Mutations in a nanobody designed against a Streptomyces DUF7660 domain-containing protein

Target, the DUF7660 domain-containing protein from Streptomyces: MTSVDEWPEAHVFNSRQDVVDLIASARVNLAEHPEHWLNSDLDSFLDAMGAFLNGITNMYINRGIEEPPQPDWQLLATIILAGRDYE

Starting nanobody (VHH), numbered sequentially along the chain: ELQLVESGGGLVQAGGSLTVSCAASGFTFFVVDMGWSRQAPGKERELVAYIDPGGSTNYEDTVKGRFTISRDNAKNTLYLQMNSLKPEDTAMYYCARVNARTFKPSYWGQGTQVTVSG

This is the structural model for those sequences.
């Protein structure tokens, strides 16, 4: 079982269930290992999500990847992970 | 458990080249700003290179043009290629997580020693 501590960039989230499973794993991880979270309270978590998303277009450009015309499941998973660890 | 493990340090002659590496685990590497800090004996630790999740880089003036920071997000690995090394580059080199708003390290590893002779 992969915890949120160990999700690599190559991991694919391409369904609603994938994101639901990520969120469930994140809740367990927060309850058991809050010290592993950079952003362990709601305010800092929301701040990190917003800050990361605000800069997302540059990330696509720098990687040479076409930004999707609409948000996808991968983006939703990525901003959740950024909520935990982006500073 | 959050870990940053540096490797690749060693003794090199002035004018030479060396690459140091950092293996990261315990956090979502590909969304985090990363950098390399160094500390020479009797000096304060200083951030010399920084790279954001998308690959944009920044360098301290004394290493600009000689050092190249890079990352492999698929392997959770950070690199610092050091060229045209000088004796004043002698330091312990630390892999660091960097705060994207303050550009200050928030966590760093044990370091790898780089010694430049001659």
């Amino acid at each position: 079982m992969t915890s949120v501590d160990e999700w690599p960039e190559a991991h694919v989230f391409n369904s609603r269930q994938d994101v639901v499973d990520l969120i469930a794993s994140a809740r367990v991880n927060l309850a058991e290992h809050p010290e592993h979270w950079l952003n362990s309270d709601l305010d800092s978590f929301l701040d990190a999500m917003g800050a990361f998303l605000n800069g997302i277009t540059n990330m696509y450009i720098n990687r040479g990847i076409e930004e999707p015309p609409q948000p996808d499941w991968q983006l939703l998973a990525t901003i959740i992970l950024a909520g935990r660890d982006y500073e | 458990e959050l870990q940053l493990v540096e490797s690749g340090g060693g003794l090199v002659q002035a004018g030479g080249s060396l690459t140091v590496s950092c293996a990261a685990s315990g956090f979502t590497f590909f969304v985090v700003d990363m950098g390399w800090s160094r500390q020479a004996p009797g000096k304060e630790r200083e951030l010399v290179a920084y790279i954001d999740p998308g690959g944009s880089t920044n360098y301290e003036d004394t290493v600009k043009g000689r050092f190249t920071i890079s990352r492999d997000n698929a392997k959770n690995t950070l690199y610092l290629q050091m060229n045209s090394l000088k004796p004043e580059d002698t330091a312990m080199y630390y892999c660091a997580r960097v705060n994207a708003r303050t550009f200050k390290p928030s966590y760093w590893g044990q370091g790898t020693q780089v010694t430049v002779s001659g």

All structures and binding effects described here were predicted by computation, and none was measured.

1. V98I, in CDR3, left predicted affinity essentially unchanged from the starting design, which remained the reference (the best design so far). Valine and isoleucine both only grazed target Glu87. With so little of the target in reach, the extra methylene group probably had nothing to pack against.

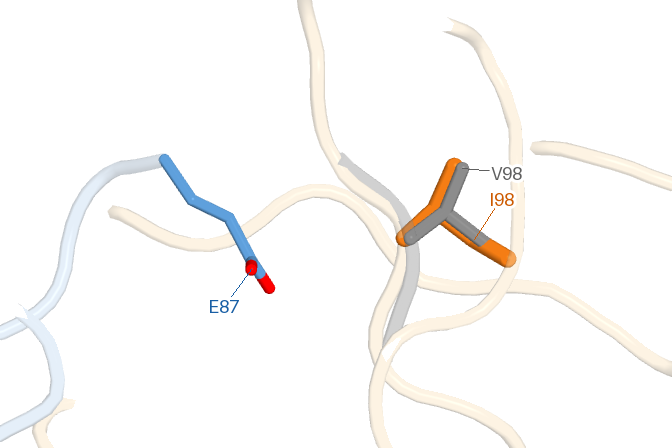
V98I beside target Glu87, with the old side chain in gray, the new one in orange and the target in blue. These views use one predicted model apiece and draw its polar contacts as dashes; the text goes by what most predictions agree on, which may be fewer bonds.

2. N99S, also in CDR3, was about level with the reference by the score and was not kept. Like asparagine, serine lay against target Glu87 and hydrogen-bonded to its backbone, suggesting that either small polar residue could fill this role.

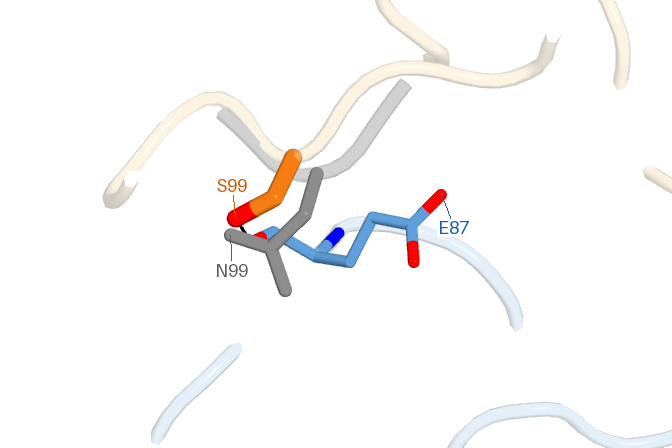
N99S next to target Glu87.

3. With F30I, in CDR1, predicted affinity decreased. Binder Phe30 had rested against target Pro8, Glu9 and Leu81, whereas the variant could not be placed reliably on the target. A broad aromatic ring may span these residues, which come from opposite ends of the target chain, better than a shorter, branched side chain.

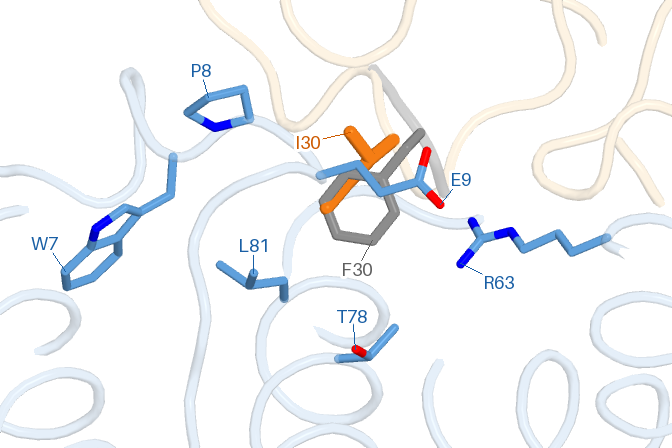
F30I among target Trp7, Pro8, Glu9, Thr78 and Leu81.

4. The CDR1 mutation F27R was inferior by the score. Binder Phe27 had formed a backbone-to-backbone hydrogen bond with target Asp5, and the variant's binding mode was uncertain. Because arginine has the same backbone groups, that bond did not explain the result; a long, charged side chain may have suited this part of the loop less well than a nonpolar one.

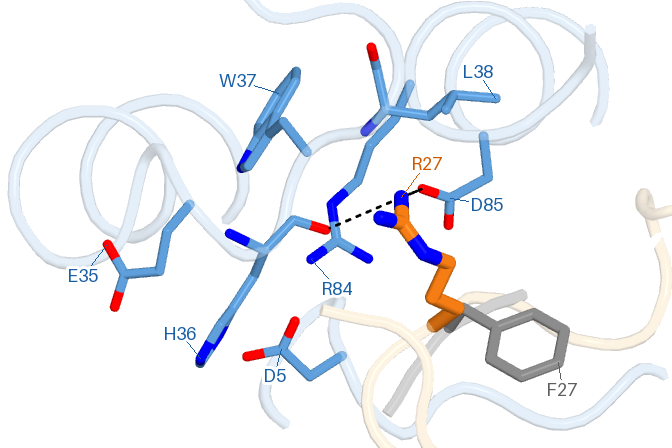
F27R with target Asp5, His36, Leu38, Arg84 and Asp85.

5. V31W+S56L sharply decreased predicted affinity. In the reference, CDR1 Val31 nestled against target Phe52 and Ala82, while CDR2 Ser56 only brushed target Asn62. The variant yielded no dependable model of the complex. Tryptophan was plausibly too large for the valine's site, although its effect could not be separated from that of S56L.

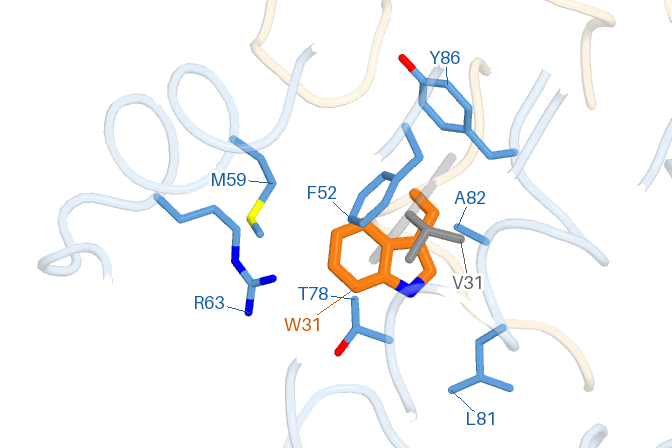
V31W with target Phe52, Met59, Leu81, Ala82 and Tyr86.

6. G54Y+R97H was far superior by the score and became the reference. In CDR2, Gly54 had only skirted target Met59, Asn62 and Arg63. Tyr54 packed against target Phe52, Gly55, Ile56, Asn58 and Met59, hydrogen-bonded to the Phe52 backbone, and bonded through its own backbone to target Asn62. A glycine in a helix leaves room on its surface, which probably let the ring lie close. In CDR3, Arg97 had formed a salt bridge with target Glu87 and a hydrogen bond to the backbone of target Asp85; His97 instead leaned on target Leu38 and Glu87. Binder Pro53 gained packing against target Phe52 and Tyr86, while binder Asn99 and Ser106 lost their hydrogen bonds to Glu87. The added packing apparently outweighed the polar losses, but neither mutation was tested alone.

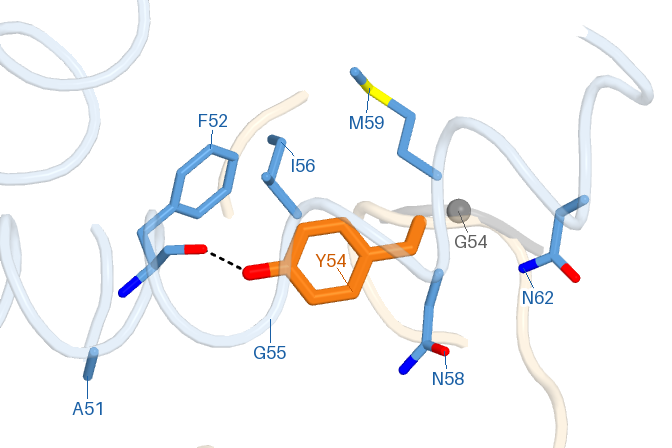
G54Y with target Phe52, Gly55, Ile56, Asn58, Met59 and Asn62.

7. For G55Q+H97R, predicted affinity fell far below that of the new reference. Binder position 55, in CDR2, stayed at the fringe of target Asn62. The restored Arg97 regained its hydrogen bond to the backbone of target Asp85 but not its salt bridge, and the histidine's packing was gone. Binder Ala100 also lost its backbone bond to target Glu87. This was consistent with a preference for histidine in this background, though G55Q could also have been responsible.

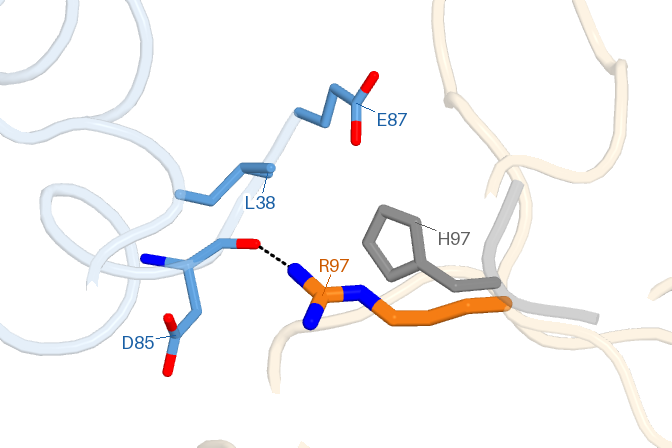
H97R with target Leu38, Asp85 and Glu87.

8. V31L was far inferior by the score. Binder Val31 had fitted against target Phe52 and Ala82, and with leucine no trustworthy placement emerged. Leucine is also hydrophobic but is longer and branches farther from the backbone, so the site appeared to select for size and shape.

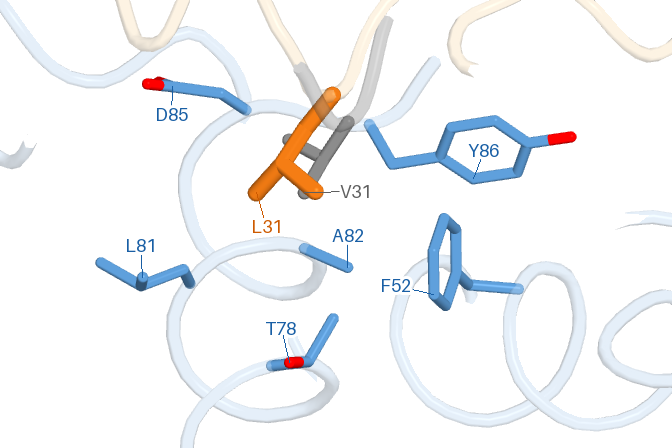
V31L among target Phe52, Leu81, Ala82, Asp85 and Tyr86.

9. V31A caused a large decrease in predicted affinity. Alanine still touched target Ala82 but no longer reached target Phe52. Farther away, target Glu87 lost its packing with binder His97 and its backbone bond with binder Ala100. Together with V31L, this suggested a closely fitted site that alanine underfilled and leucine crowded.

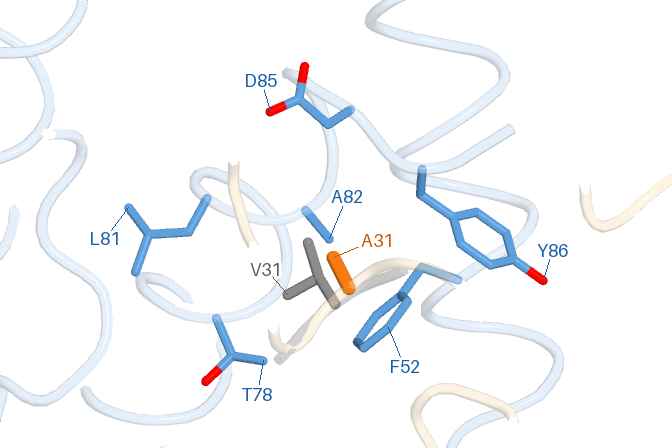
V31A among target Phe52, Leu81, Ala82, Asp85 and Tyr86.

10. F27R+V31K proved far inferior to the reference by the score. In this background, binder Phe27 made only glancing contact with target Asp5, Arg84 and Asp85, while binder Val31 sat against target Phe52 and Ala82. The variant's position on the target was unresolved. Lysine would bring extra length and a charge into a snug nonpolar site, but F27R had been unfavorable by itself earlier, so both may have contributed.

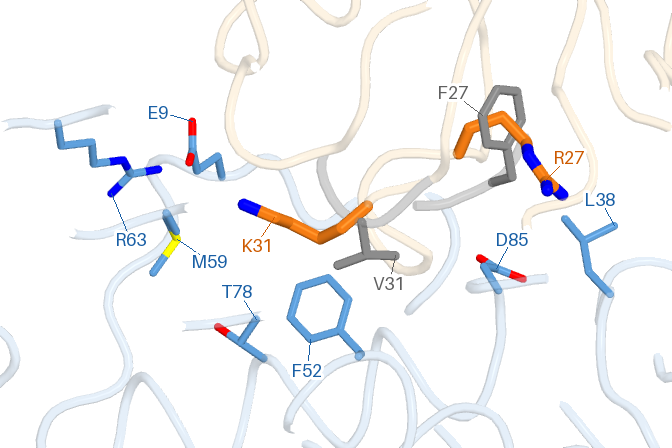
F27R+V31K laid onto the earlier design's pose, with target Leu38, Phe52, Met59, Thr78 and Asp85.

11. Predicted affinity decreased with G55I. Isoleucine, like glycine, scarcely reached target Asn62. Hydrogen bonds appeared elsewhere, from the backbone of binder Glu1 to target His36 and from binder Thr28 to target Trp7, so the contacts did not account for the decline. The CDR2 turn may favor backbone angles that glycine adopts more easily than other residues.

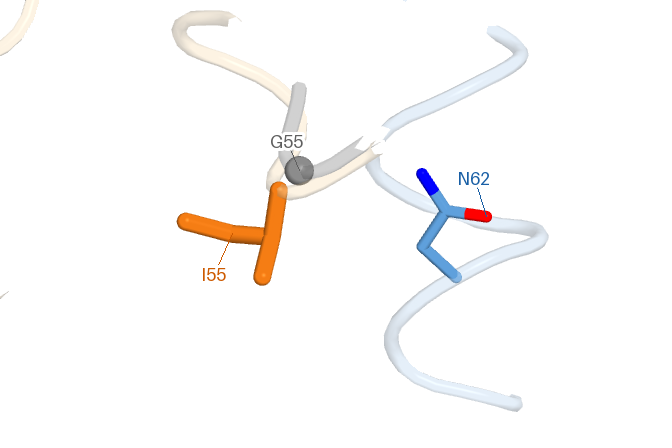
G55I beside target Asn62.

12. Y54G+R101K was much inferior by the score. Binder Gly54 kept the backbone hydrogen bond to target Asn62 but lost all the tyrosine's contacts along the target helix from Phe52 to Met59. A hydrogen bond from binder Ser56 to Asn62 also disappeared. In CDR3, Lys101 preserved the arginine's salt bridge with target Asp47, which made loss of the ring the likelier cause, though not an isolated one.

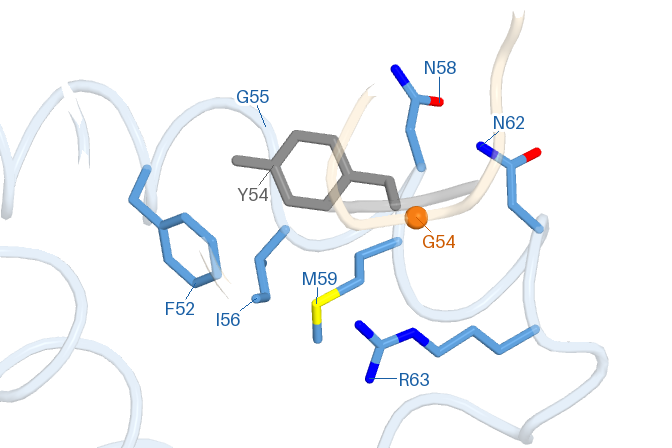
Y54G with target Phe52, Gly55, Ile56, Asn58, Met59 and Asn62.

13. G26A+Y54D decreased predicted affinity greatly. In CDR1, where Gly26 had made only faint contacts, Ala26 packed against target His36 and bonded through its backbone to target Arg84. Binder Asp54 touched target Met59 and Asn62 and hydrogen-bonded to the latter, but gave up the tyrosine's contacts with target Phe52, Gly55, Ile56 and Asn58. Binder Pro53 lost its packing with target Tyr86, and binder Ser56 its bond to Asn62, while binder Glu1 and Ser106 gained hydrogen bonds to target His36 and Glu87, respectively. These mostly polar gains seemed unable to replace an aromatic ring lying along the helix, although G26A may have carried its own cost.

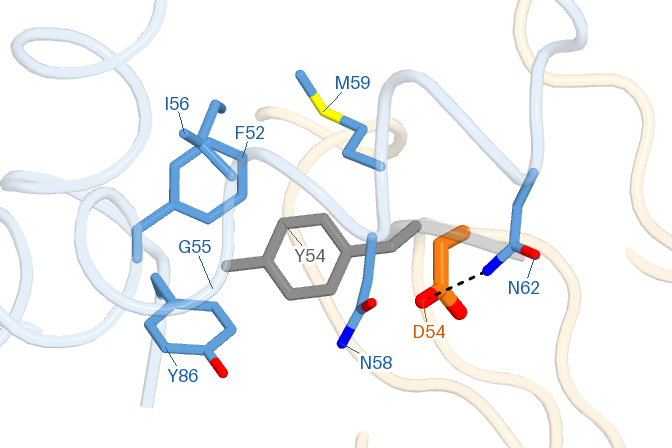
Y54D with target Phe52, Gly55, Ile56, Asn58, Met59, Asn62 and Tyr86.

14. The CDR2 pair P53S+Y54G was far inferior by the score. Binder Pro53 had lain against target Phe52 and Tyr86, whereas serine hardly met Phe52. Binder Gly54 retained only marginal contact with target Met59 and Asn62. Every variant that removed Tyr54 had thus fared poorly, supporting its importance, although each carried a second mutation.

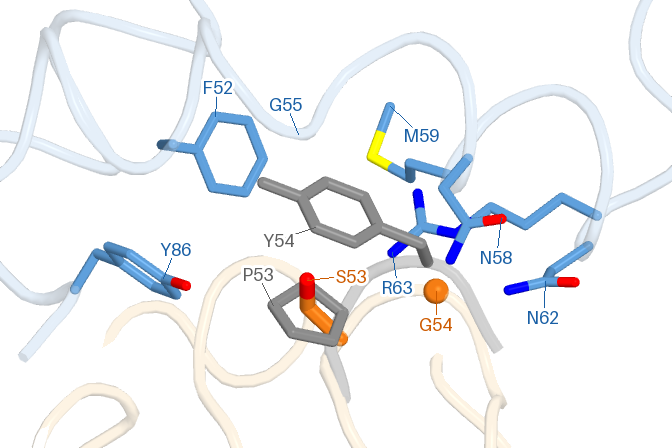
P53S+Y54G with target Phe52, Gly55, Met59, Asn62 and Tyr86.

15. With P53L alone, predicted affinity decreased steeply. Leucine contacted the same target rings as proline, Phe52 and Tyr86, and binder Tyr54 gained a hydrogen bond to the backbone of target Gly55. However, binder Val31 lost its contact with Phe52. Proline's compact, rigid ring may have held CDR2 in shape while letting Val31 share that target side chain.

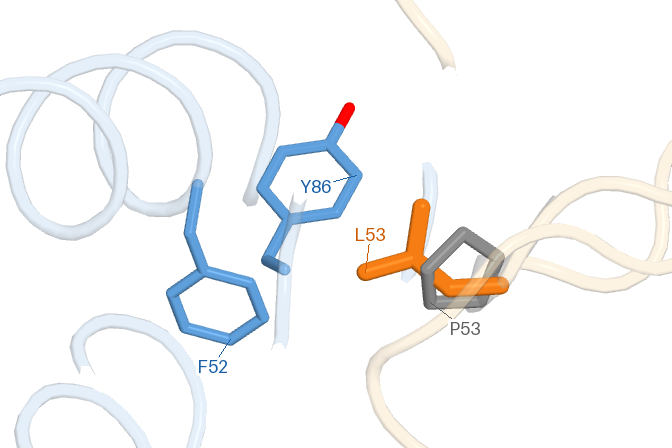
P53L with target Phe52 and Tyr86.

16. F27V increased predicted affinity and was carried forward with G54Y+R97H as the new reference. Whereas binder Phe27 had only skimmed target Asp5, Arg84 and Asp85, Val27 packed against Asp85. The smaller nonpolar side chain may have let CDR1 settle closer to the target. The backbone of binder Glu1 also gained a hydrogen bond to target His36, but this bond had appeared in the inferior variants 11 and 13 and so did not guarantee a gain.

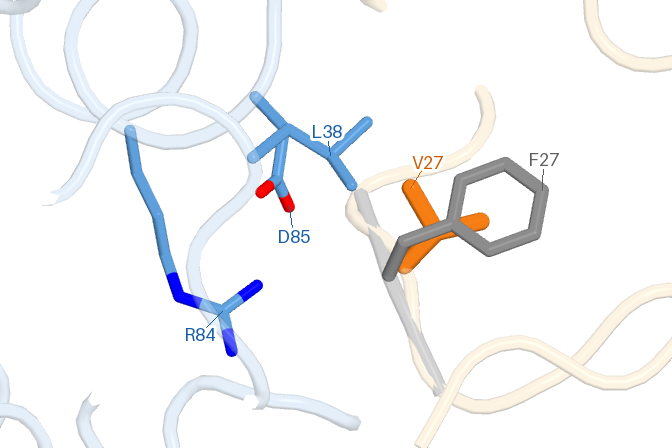
F27V with target Leu38, Arg84 and Asp85.

17. A100G, in CDR3, was inferior to this reference by the score. Glycine maintained the backbone-to-backbone hydrogen bond with target Glu87 but lacked the methyl group that had rested on target Tyr86. Binder Val27 gained contact with target Leu38, which apparently did not make up for the lost packing or for any added flexibility in CDR3.

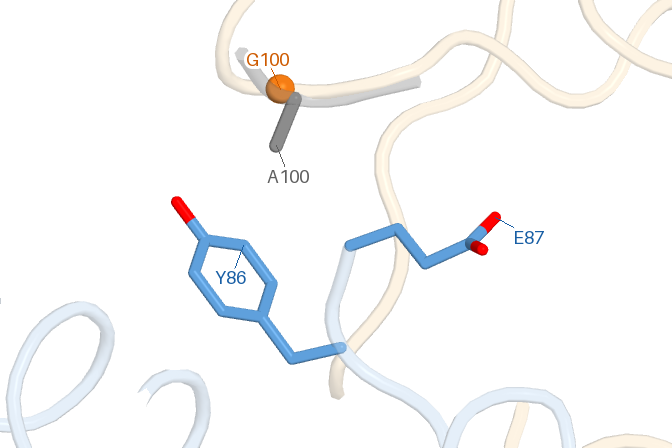
A100G with target Tyr86 and Glu87.

18. P53M+Y107L brought a large decrease in predicted affinity. Binder Met53 still met target Phe52 and Tyr86, and neither residue at CDR3 position 107 had a persistent contact with the target. Binder Ser56 lost its hydrogen bond to target Asn62. As with P53L, the result suggested that proline supplied a shape that other hydrophobic residues could not, although an effect of Y107L within the nanobody was not excluded.

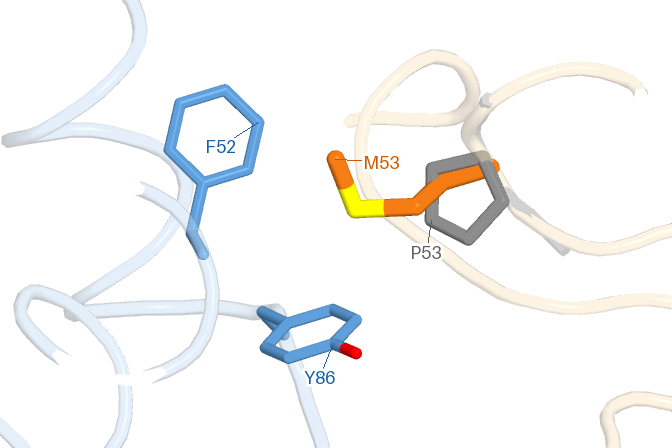
P53M with target Phe52 and Tyr86.

The best design overall was variant 16, which carried F27V+G54Y+R97H. It was far superior to the starting design by the score, and its interface was predicted with confidence.

Final nanobody: ELQLVESGGGLVQAGGSLTVSCAASGVTFFVVDMGWSRQAPGKERELVAYIDPYGSTNYEDTVKGRFTISRDNAKNTLYLQMNSLKPEDTAMYYCAHVNARTFKPSYWGQGTQVTVSG

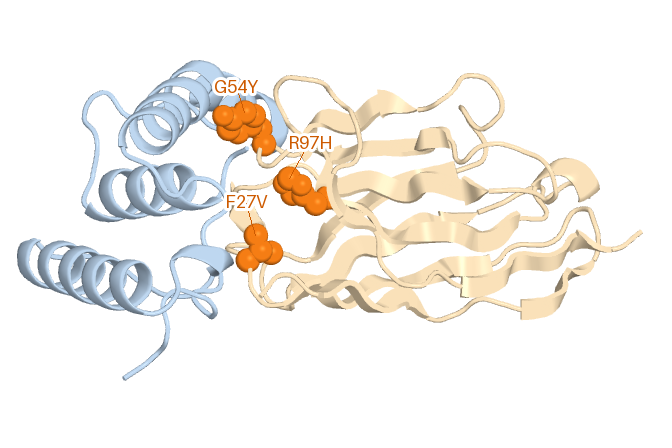
The final complex, with the target in pale blue, the nanobody in pale orange and the side chains of F27V+G54Y+R97H as orange spheres.

Taken together, the predictions favored a binder that surrounded target Phe52 with closely fitted side chains: valine at position 31, proline at 53, and tyrosine at 54, whose ring lay along the target helix over Gly55. Elsewhere in CDR1, they favored a small nonpolar residue at 27 and an aromatic ring at 30 against target Pro8, Glu9, Thr78 and Leu81. Binder Thr28 hydrogen-bonded to target Asp85 and binder Val32 packed against it, but neither was varied.

In CDR3, the preferred design had alanine at 100, with its methyl group on target Tyr86 and its backbone bonded to target Glu87, and a positive residue at 101 opposite target Asp47. Histidine at 97 lay against target Leu38, though its separate contribution was unknown. Positions 98 and 99 tolerated conservative changes in the starting design.

The predictions argued against enlarging or shrinking binder Val31, replacing Pro53 even with another hydrophobic residue, removing the rings at 30 or 54, placing arginine at 27, adding a bulky side chain at Gly55, or reducing Ala100 to glycine. Additional hydrogen bonds did not rescue predicted affinity in variants that lost packing around target Phe52.